# Antibody Side Chains at a Helical Surface of ClpS

The target is a ClpS core domain-containing protein from Sphingobacteriaceae. ClpS proteins are adaptors that hand substrates to a bacterial protease.

Target sequence: MSTVIETEVLEEVEVSSDIGEPVKLILWNDDFNTFEHVIACLIKYIKKTYDEAEAIAWIVHTKGKSILLEGSRPNLVEYYNILKFKGLTVSLD

The binder is an antibody Fv, a heavy and a light variable domain.

Starting antibody: VH: EVQLVQSGAEVKKPGASVKVSCKASGYNIASYITYWVRQAPGQGLEWIGEILIKIGVNNFNEKFKSRATLTVDTSTSTAYLELSSLRSEDTAVYYCAREDDNYYWGQGTLVTVSS VL: DIQMTQSPSSLSASVGDRVTITCKASQNILSLVAWFQQKPGKAPKGLIRSASTLLSGVPSRFSGSGSGTDFTLTISSLQPEDFATYYCQQQLFINNTFGQGTKVEIK

Backbone model:
């Protein structure tokens, strides 16, 4: 979990702890990546097992999207950039 | 437990081929990336290529692509590197490794190419 | 091919010293650097993946940092068993190029 930093704000806005809100790394279906390329990327860069990667690829194919990871934005942005570079259709939500 | 056990040392003449084996135990070799690295005497590490048989991944350092073949025999749980048209500069220790969240390495196979 | 240039090529250090090894990529490789330790006659051993992720069983005195083109492996307090050769490897581009190595010797 992120470190909580509390900042006091006078009267109109109470101090919020700035813990980066959890985000999700989403893999989306697209028309140009092969099943095999998707599976290879998930194994190599996301460190999914073969069975997990195959299941995710199937979910993306049949349901249009799948969550790959959940966590803080700083941690997930690295994975996002890698998969984007490899031509996968991904978002951080 | 995960183990990778490689074949023994080989001495070859220039122009010959060598086939180094890497027997895996403790896991399904077909579902993991096996990659190959070599190290010439007194030199650094050189990436040769990788294979994931279940989905047909087979990637090579371009330097080796015309002479190297990577295969996996799932019935014997063994990966193979075959390198043809050997030259003296191919003298090296050849390693196999399993690529996943951690790294598991074979013990290395010395291939000596001399006339 | 991506060139991975390590600095220094060798260094001498004493037990307890803080040791820093750098690795520079010839182009942006995001965070996809691994670090390996190799002792004479042995297979390499993984230390760090993805620039900063410590692998299982690796002592916490090892750490990695960097992104883009400049990467660092740090040993906070060198131990006798840390005298070895260290390699960085980029893992973004095919031909997963290694650096030329850095030998850490007893002073």
């Amino acid at each position: 979990m992120s470190t909580v930093i509390e900042t006091e704000v006078l009267e109109e806005v109470e101090v919020s702890s700035d813990i980066g809100e959890p985000v999700k790394l989403i893999l989306w279906n697209d028309d140009f990546n092969t099943f095999e390329h998707v599976i290879a990327c998930l194994i190599k860069y996301i460190k999914k097992t073969y069975d997990e990667a195959e299941a995710i690829a199937w979910i993306v194919h049949t349901k249009g999207k799948s969550i790959l990871l959940e966590g803080s934005r700083p941690n997930l942005v690295e994975y996002y950039n890698i998969l984007k570079f490899k031509g996968l259709t991904v978002s951080l939500d | 437990e995960v183990q990778l056990v490689q074949s023994g040392a080989e001495v070859k003449k220039p122009g010959a081929s060598v086939k180094v084996s890497c027997k895996a135990s403790g896991y399904n070799i077909a579902s993991y990336i096996t990659y190959w690295v070599r190290q010439a005497p007194g030199q650094g590490l050189e990436w040769i290529g990788e294979i994931l048989i279940k989905i047909g991944v087979n990637n090579f350092n371009e330097k080796f692509k015309s002479r190297a073949t990577l295969t996996v025999d799932t019935s014997t749980s063994t990966a193979y590197l075959e390198l043809s048209s050997l030259r003296s500069e191919d003298t090296a220790v050849y390693y196999c490794a399993r690529e996943d969240d951690n790294y598991y390495w074979g013990q290395g196979t010395l291939v000596t190419v001399s006339s | 091919d991506i060139q991975m240039t390590q600095s220094p090529s060798s260094l001498s250090a004493s037990v307890g010293d803080r040791v820093t090894i750098t690795c520079k990529a010839s182009q942006n490789i995001l965070s996809l650097v691994a670090w390996f330790q190799q002792k004479p006659g042995k297979a390499p051993k993984g230390l760090i993946r993805s620039a900063s992720t410590l692998l299982s069983g690796v002592p916490s005195r090892f750490s990695g940092s960097g992104s883009g083109t400049d990467f660092t492996l740090t040993i906070s307090s060198l131990q006798p068993e840390d005298f070895a050769t260290y390699y960085c490897q980029q893992q973004l581009f095919i031909n997963n190029t290694f650096g030329q190595g850095t030998k850490v010797e007893i002073k």

The site poses a mixed chemical problem. One target helix offers Ile39, Ala40 and Ile43 beside Lys44, and another offers Ile82 and Phe85 beside Glu78 and Lys86. Between them lie Tyr45, the lysine pair Lys47 and Lys48, Tyr50 and Asp51. A binder must cover greasy patches while answering charges of both signs.

The prefixes H: and L: mark heavy- and light-chain residues, numbered sequentially along each chain; residues without a prefix belong to the target. Every structure and binding effect described here is computed, not measured. Each mutant is compared with the parent, the best design so far, and replaces it only if it ranks better.

## 1. L:L30Q, L:S31N and L:Q91P

This mutant joins two mutations in CDR-L1 to one in CDR-L3. Together they are predicted to be severely damaging, so the parent stays. In the parent, L:Leu30 packs against Asn81 and Ile82, L:Ser31 hydrogen-bonds to Glu78, and L:Gln91 only grazes Tyr45. The mutant has no reliable predicted placement, so its contacts cannot be read. Swapping greasy leucine for polar glutamine beside Ile82 may contribute, but the three mutations cannot be separated.

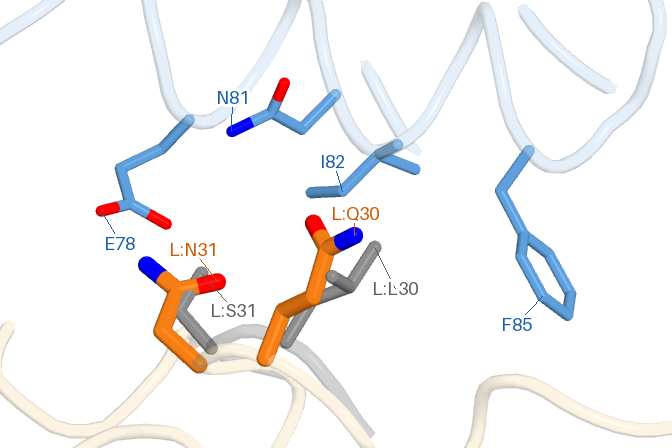
L:L30Q and L:S31N near target Asn81, Ile82 and Glu78, with old side chains gray, new ones orange and target residues blue; the mutant is laid onto the parent's pose. Throughout, dashed lines are the polar contacts of just the one model drawn; the text counts only contacts that most of the models share.

## 2. H:S31T

The mutation H:S31T adds one methyl group in CDR-H1. Predicted binding is weaker, and the parent is kept. H:Ser31 packs against Tyr50, and so does H:Thr31. The mutant even gains a contact between H:Ile33 and Ile43 and a hydrogen bond from L:Asn96 to Lys44. The contacts therefore do not explain the loss.

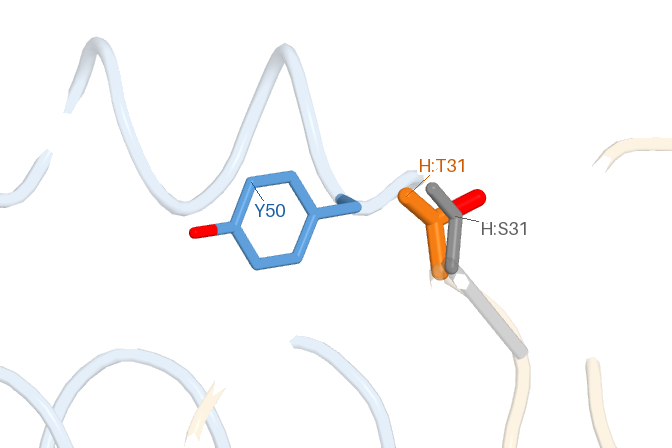
H:S31T beside target Tyr50.

## 3. H:K54E

In CDR-H2, H:K54E reverses a charge. The mutant ranks far worse than the parent, which remains in place. H:Lys54 lies against Tyr50, whose neighbor in the target is the acidic Asp51. No dependable pose is predicted for the glutamate version. A likely reason is that a negative charge is unwelcome this close to Asp51.

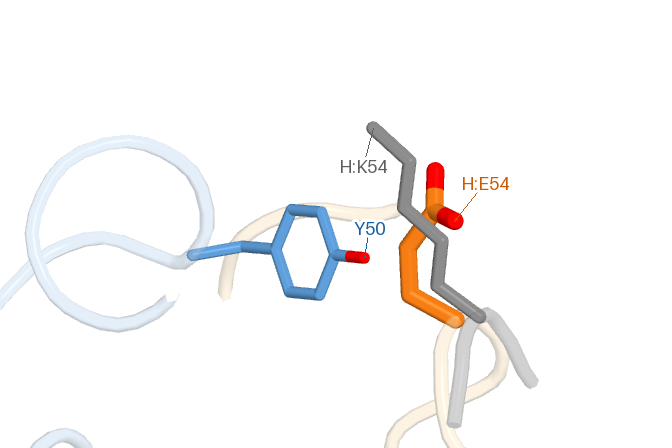
H:K54E beside target Tyr50.

## 4. L:L92W

Here a large aromatic ring replaces leucine in CDR-L3. Computed binding goes down sharply, and the mutant is dropped. L:Leu92 packs against Phe85, while its backbone hydrogen-bonds to Lys86. With tryptophan, the model cannot settle on a placement. Perhaps the space that suits leucine is too small for so bulky a side chain.

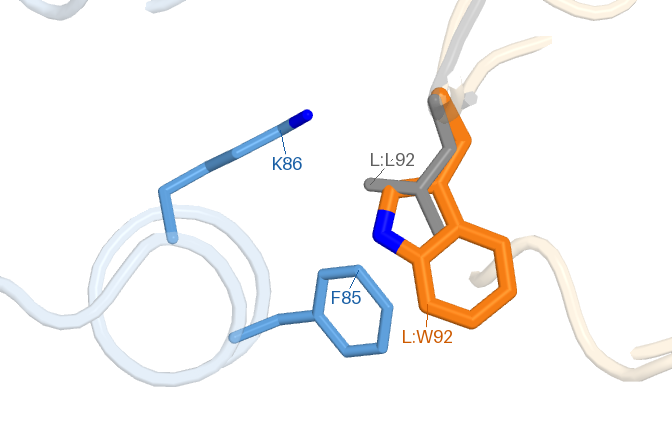
L:L92W near target Phe85 and Lys86, with the mutant laid onto the parent's pose.

## 5. H:D101K

H:D101K turns an acid in CDR-H3 into a base. The change is predicted to be highly damaging, and the parent stands. H:Asp101 hardly meets Lys47, whereas H:Lys101 packs against it. H:Ile33 also reaches Ile43, and H:Glu99 forms a salt bridge with Lys47. More contact does not mean better predicted binding here, probably because the new positive charge sits beside a target loop already rich in lysine.

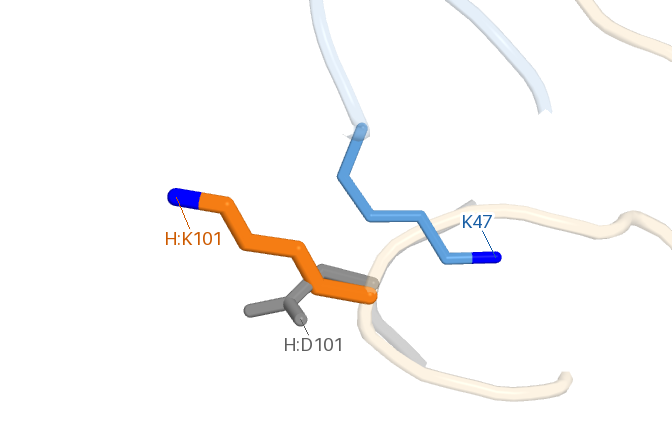
H:D101K beside target Lys47, with the old binder laid onto the mutant's pose.

## 6. H:D100H

One position earlier in CDR-H3, histidine replaces aspartate. Predicted binding is stronger, and this mutant becomes the new parent. The backbone of H:Asp100 hydrogen-bonds to Lys47, and H:His100 keeps that bond. Its side chain adds packing against Lys47 and a hydrogen bond to the backbone of Lys48. These added side-chain contacts plausibly account for the gain.

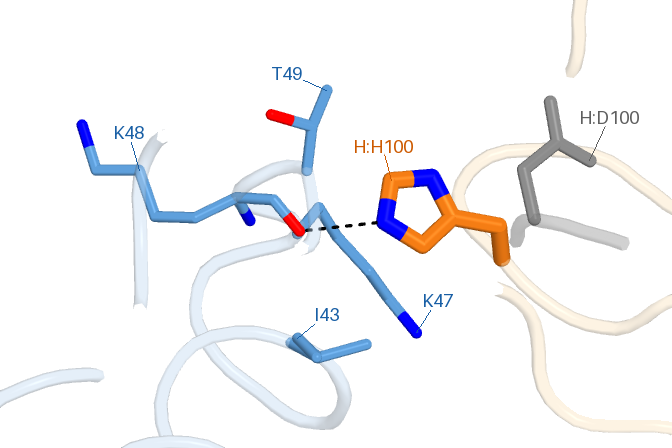
H:D100H near target Lys47 and Lys48.

## 7. L:F93Y

L:F93Y adds a hydroxyl group to an aromatic ring in CDR-L3. The mutant ranks worse than the histidine-bearing parent and is not carried forward. Both L:Phe93 and L:Tyr93 pack against Phe85, so the contact itself survives. The extra polar group may simply be a poor match for this greasy partner.

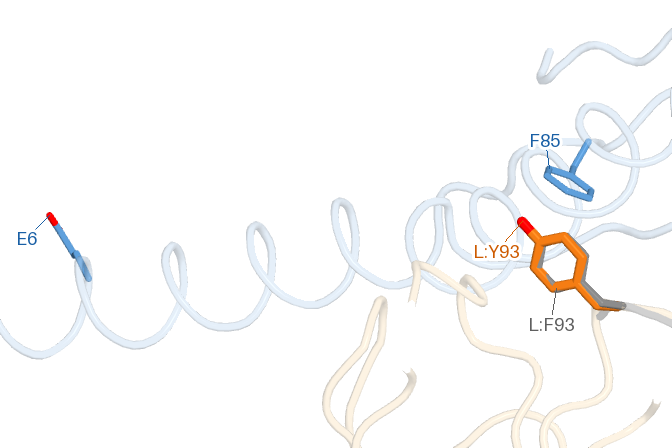
L:F93Y beside target Phe85.

## 8. H:I33S

In CDR-H1, H:I33S exchanges a branched greasy side chain for a small polar one. It is predicted to be damaging, and the parent is unchanged. H:Ile33 packs against Lys44, a residue whose long carbon chain can accept greasy neighbors despite its charged end. H:Ser33 makes no lasting contact with the target, and its small size is the likely reason.

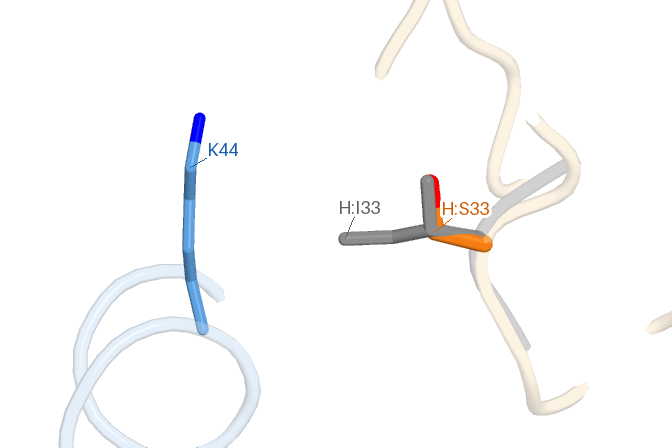
H:I33S near target Lys44.

## 9. H:K54G, L:S31K and L:L32F

This mutant strips a side chain from CDR-H2 and alters two neighbors in CDR-L1. Predicted binding is much weaker, leaving the parent in place. Before the change, H:Lys54 packs against Tyr50, L:Ser31 hydrogen-bonds to Glu78, and L:Leu32 packs against Tyr45 and Ile82. Afterward no trustworthy pose emerges. Glycine cannot replace the lysine side chain's contact, but the share of each mutation in the loss is unknown.

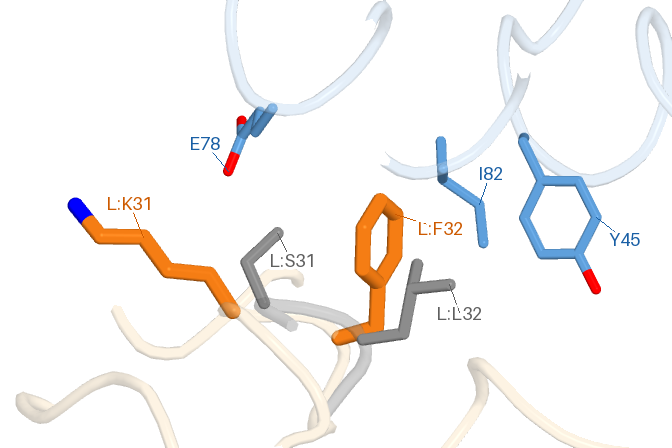
L:L32F and L:S31K near target Tyr45, Ile82 and Glu78.

## 10. H:H100G

H:H100G removes the side chain of the histidine now in the parent. Computed binding goes down, so histidine stays. H:Gly100 retains the backbone hydrogen bond to Lys47 but loses both the packing there and the side-chain bond to the backbone of Lys48. L:Leu30 gains contact with Phe85, apparently without compensating. The result suggests that the imidazole side chain itself is useful.

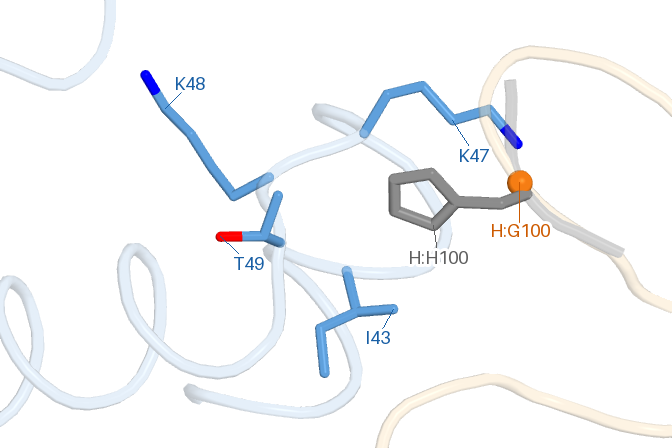
H:H100G near target Lys47 and Lys48.

## 11. H:L52V, H:E99W and L:R49K

Three mutations fall in CDR-H2, CDR-H3 and the light-chain framework. As a set they rank far worse, and the parent persists. H:Val52 grazes Ile43 just as H:Leu52 does. H:Glu99 only brushes Lys47, while H:Trp99 packs against Lys44 and hydrogen-bonds to its backbone. Yet L:Lys49 loses the contact that L:Arg49 has with Lys47, and H:His100 loses its backbone bond to the same residue. Giving up the acid at H:99 amid target lysines may also cost something, though nothing here isolates it.

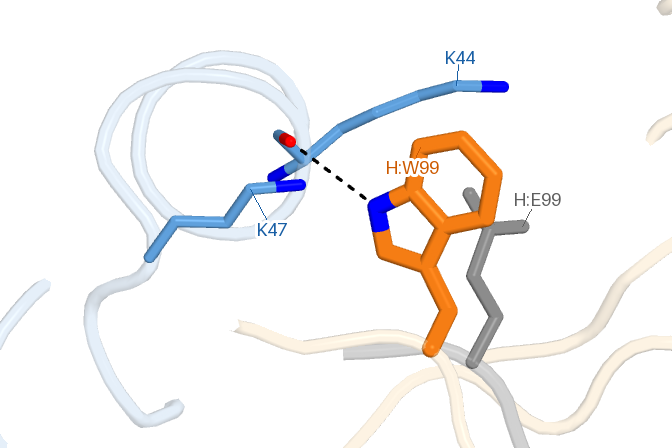
H:E99W near target Lys44 and Lys47.

## 12. H:V57T, L:S31T and L:F93M

This mutant makes three modest substitutions, in CDR-H2, CDR-L1 and CDR-L3. The set is predicted to be tolerated, ranking about level with the parent, which is retained. H:Val57 barely meets Ala40, and H:Thr57 has no steady contact. L:Thr31 packs against Glu78 in place of the serine's hydrogen bond. L:Met93 still packs against Phe85, as a greasy side chain might be expected to do. Small gains and losses could be canceling out.

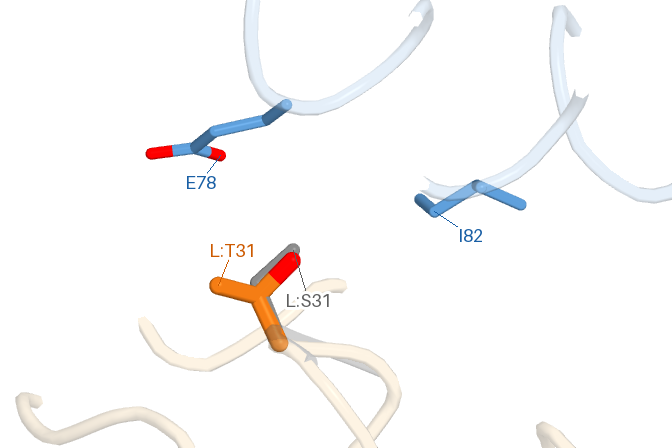
L:S31T near target Glu78 and Ile82.

## 13. H:I55S, L:R49Q and L:L92D

Polar or charged side chains enter CDR-H2, the light-chain framework and CDR-L3. Predicted binding is far weaker, and the parent holds. H:Ile55 touches Glu36, Ile39, Ala40 and Tyr50, but H:Ser55 keeps only Tyr50. L:Gln49 still packs against Lys47. L:Asp92 trades packing on Phe85 for a salt bridge with Lys86 and a backbone hydrogen bond to Tyr45. The whole pose shifts, so blame cannot be assigned, though lost greasy contact on both chains is a reasonable suspect.

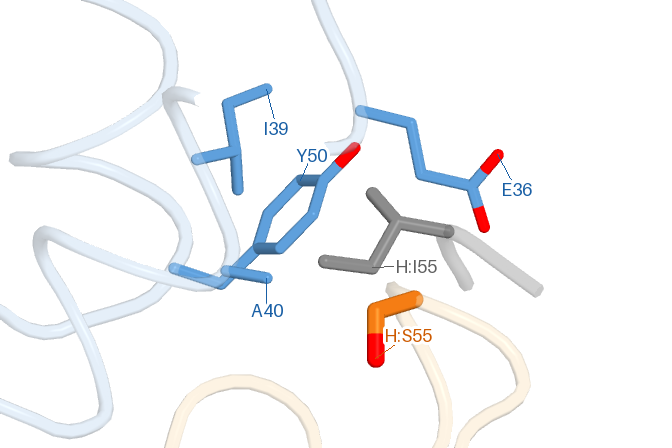
H:I55S near target Glu36, Ile39, Ala40 and Tyr50.

## 14. H:I55F, H:H100W and L:S31T

Two large aromatic side chains enter the heavy chain, alongside a small change in CDR-L1. The combination is predicted to be severely damaging, and the parent remains. It replaces H:Ile55 on the Ile39 and Ala40 patch, H:His100 at the lysine loop and L:Ser31 at Glu78. The model offers no dependable arrangement for the mutant. Excess bulk in the heavy chain is one possible cause, but the mutations are not separated.

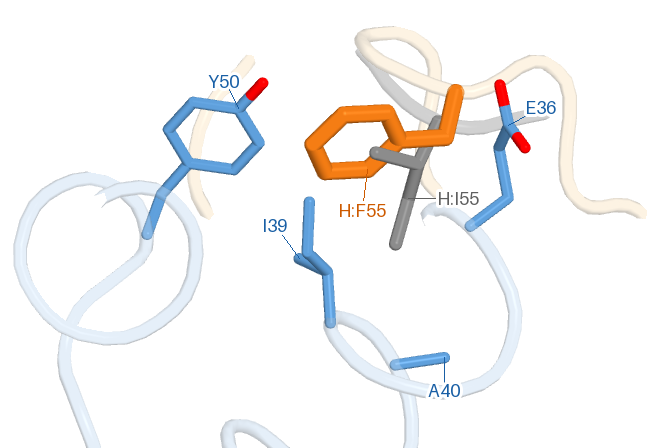
H:I55F near target Glu36, Ile39, Ala40 and Tyr50, with the mutant laid onto the parent's pose.

## 15. L:L30E, L:S31F and L:F93Y

All three mutations lie in the light chain, two in CDR-L1 and one in CDR-L3. The mutant ranks far below the parent and is set aside. In the parent, L:Leu30 packs against Ile82, L:Ser31 hydrogen-bonds to Glu78, and L:Phe93 packs against Phe85. None of the replacements can be placed with confidence. An acid at L:30 suits neither greasy Ile82 nor nearby Glu78, but its separate effect is untested.

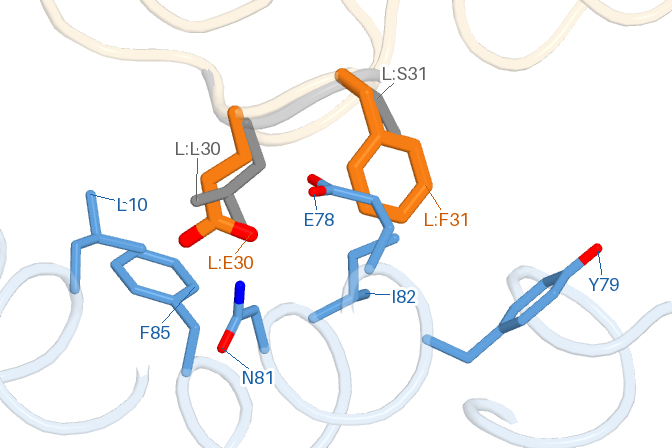
L:L30E and L:S31F near target Ile82 and Glu78, with the mutant laid onto the parent's pose.

## 16. L:L30I

L:L30I swaps one greasy side chain for another of equal size in CDR-L1. It is predicted to be neutral, so the parent does not change. L:Leu30 packs against Ile82; L:Ile30 does too, and also reaches Glu78 and Asn81. The similar character of the two side chains fits the level result, and the wider contact brings no predicted benefit.

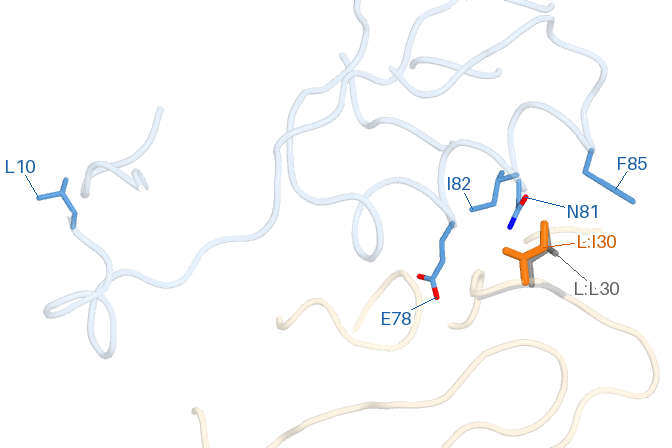
L:L30I near target Glu78, Asn81 and Ile82.

## 17. H:S31K, H:I55V and H:V57I

This mutant changes one residue in CDR-H1 and two in CDR-H2. Predicted binding is stronger, and the mutant becomes the parent. H:Lys31 keeps the serine's packing on Tyr50 and adds a salt bridge with Asp51. H:Val55 holds Ile39, Ala40 and Tyr50 but releases Glu36. H:Ile57 packs against Ala40 and Lys44, where valine barely reached, and H:Leu52 now packs against Ile43. The new charge pairing and greasy contact may both help, but the gain belongs to the set.

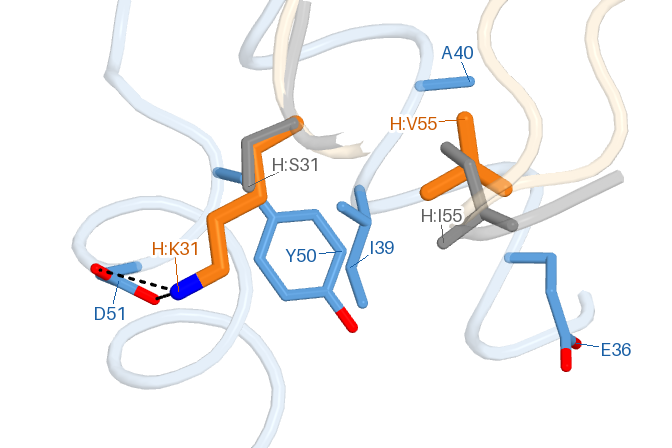
H:S31K and H:I55V near target Tyr50, Asp51, Ile39 and Ala40.

## The best design

The last mutant is the best design overall, and its predicted binding is far stronger than that of the starting antibody. It carries H:S31K, H:I55V, H:V57I and H:D100H.

Final antibody: VH: EVQLVQSGAEVKKPGASVKVSCKASGYNIAKYITYWVRQAPGQGLEWIGEILIKVGINNFNEKFKSRATLTVDTSTSTAYLELSSLRSEDTAVYYCAREHDNYYWGQGTLVTVSS VL: DIQMTQSPSSLSASVGDRVTITCKASQNILSLVAWFQQKPGKAPKGLIRSASTLLSGVPSRFSGSGSGTDFTLTISSLQPEDFATYYCQQQLFINNTFGQGTKVEIK

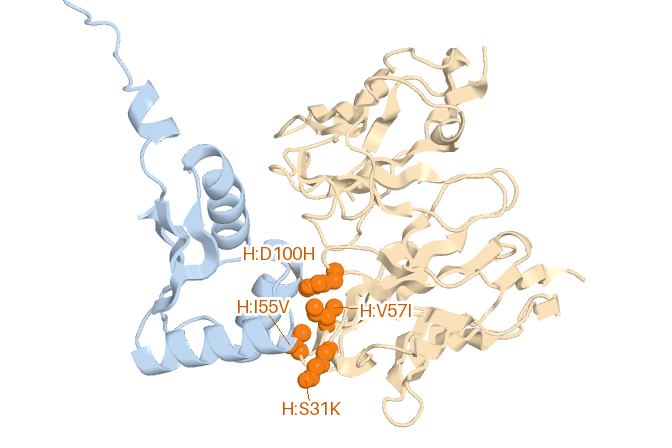
The whole final complex, with the target pale blue, the binder pale orange and the side chains that differ from the start shown as orange spheres.

## What this target wants from a binder

The predictions favor a heavy chain that lays greasy side chains along the first helix. Isoleucine suits H:33, where serine is worse. Isoleucine or valine serves at H:55, while serine and phenylalanine appear there only in failed combinations. Isoleucine at H:57 belongs to a successful set.

Charge should oppose charge. Lysine at H:31 pairs with Asp51 in the best design, and lysine at H:54 is worth keeping near Tyr50. Around the target's lysines, the predictions favor retaining H:Asp101 and avoiding a base there. H:Glu50 and H:Glu99 form salt bridges with Lys44 and Lys47 in the final model, though neither has been tested alone. Histidine at H:100 outranks both aspartate and glycine.

The light chain needs a greasy surface over Ile82 and Phe85. Leucine and isoleucine are equivalent at L:30, and leucine is the safe choice at L:92, where tryptophan fails. Phenylalanine at L:93 is preferable to tyrosine, with methionine tolerated in a combination. Leucine at L:32, serine at L:31 and arginine at L:49 are sensible to keep, but the evidence for them comes only from grouped mutations. The main things to avoid are polar replacements in greasy contacts, oversized side chains in CDR-L3, and charges that match their target neighbors.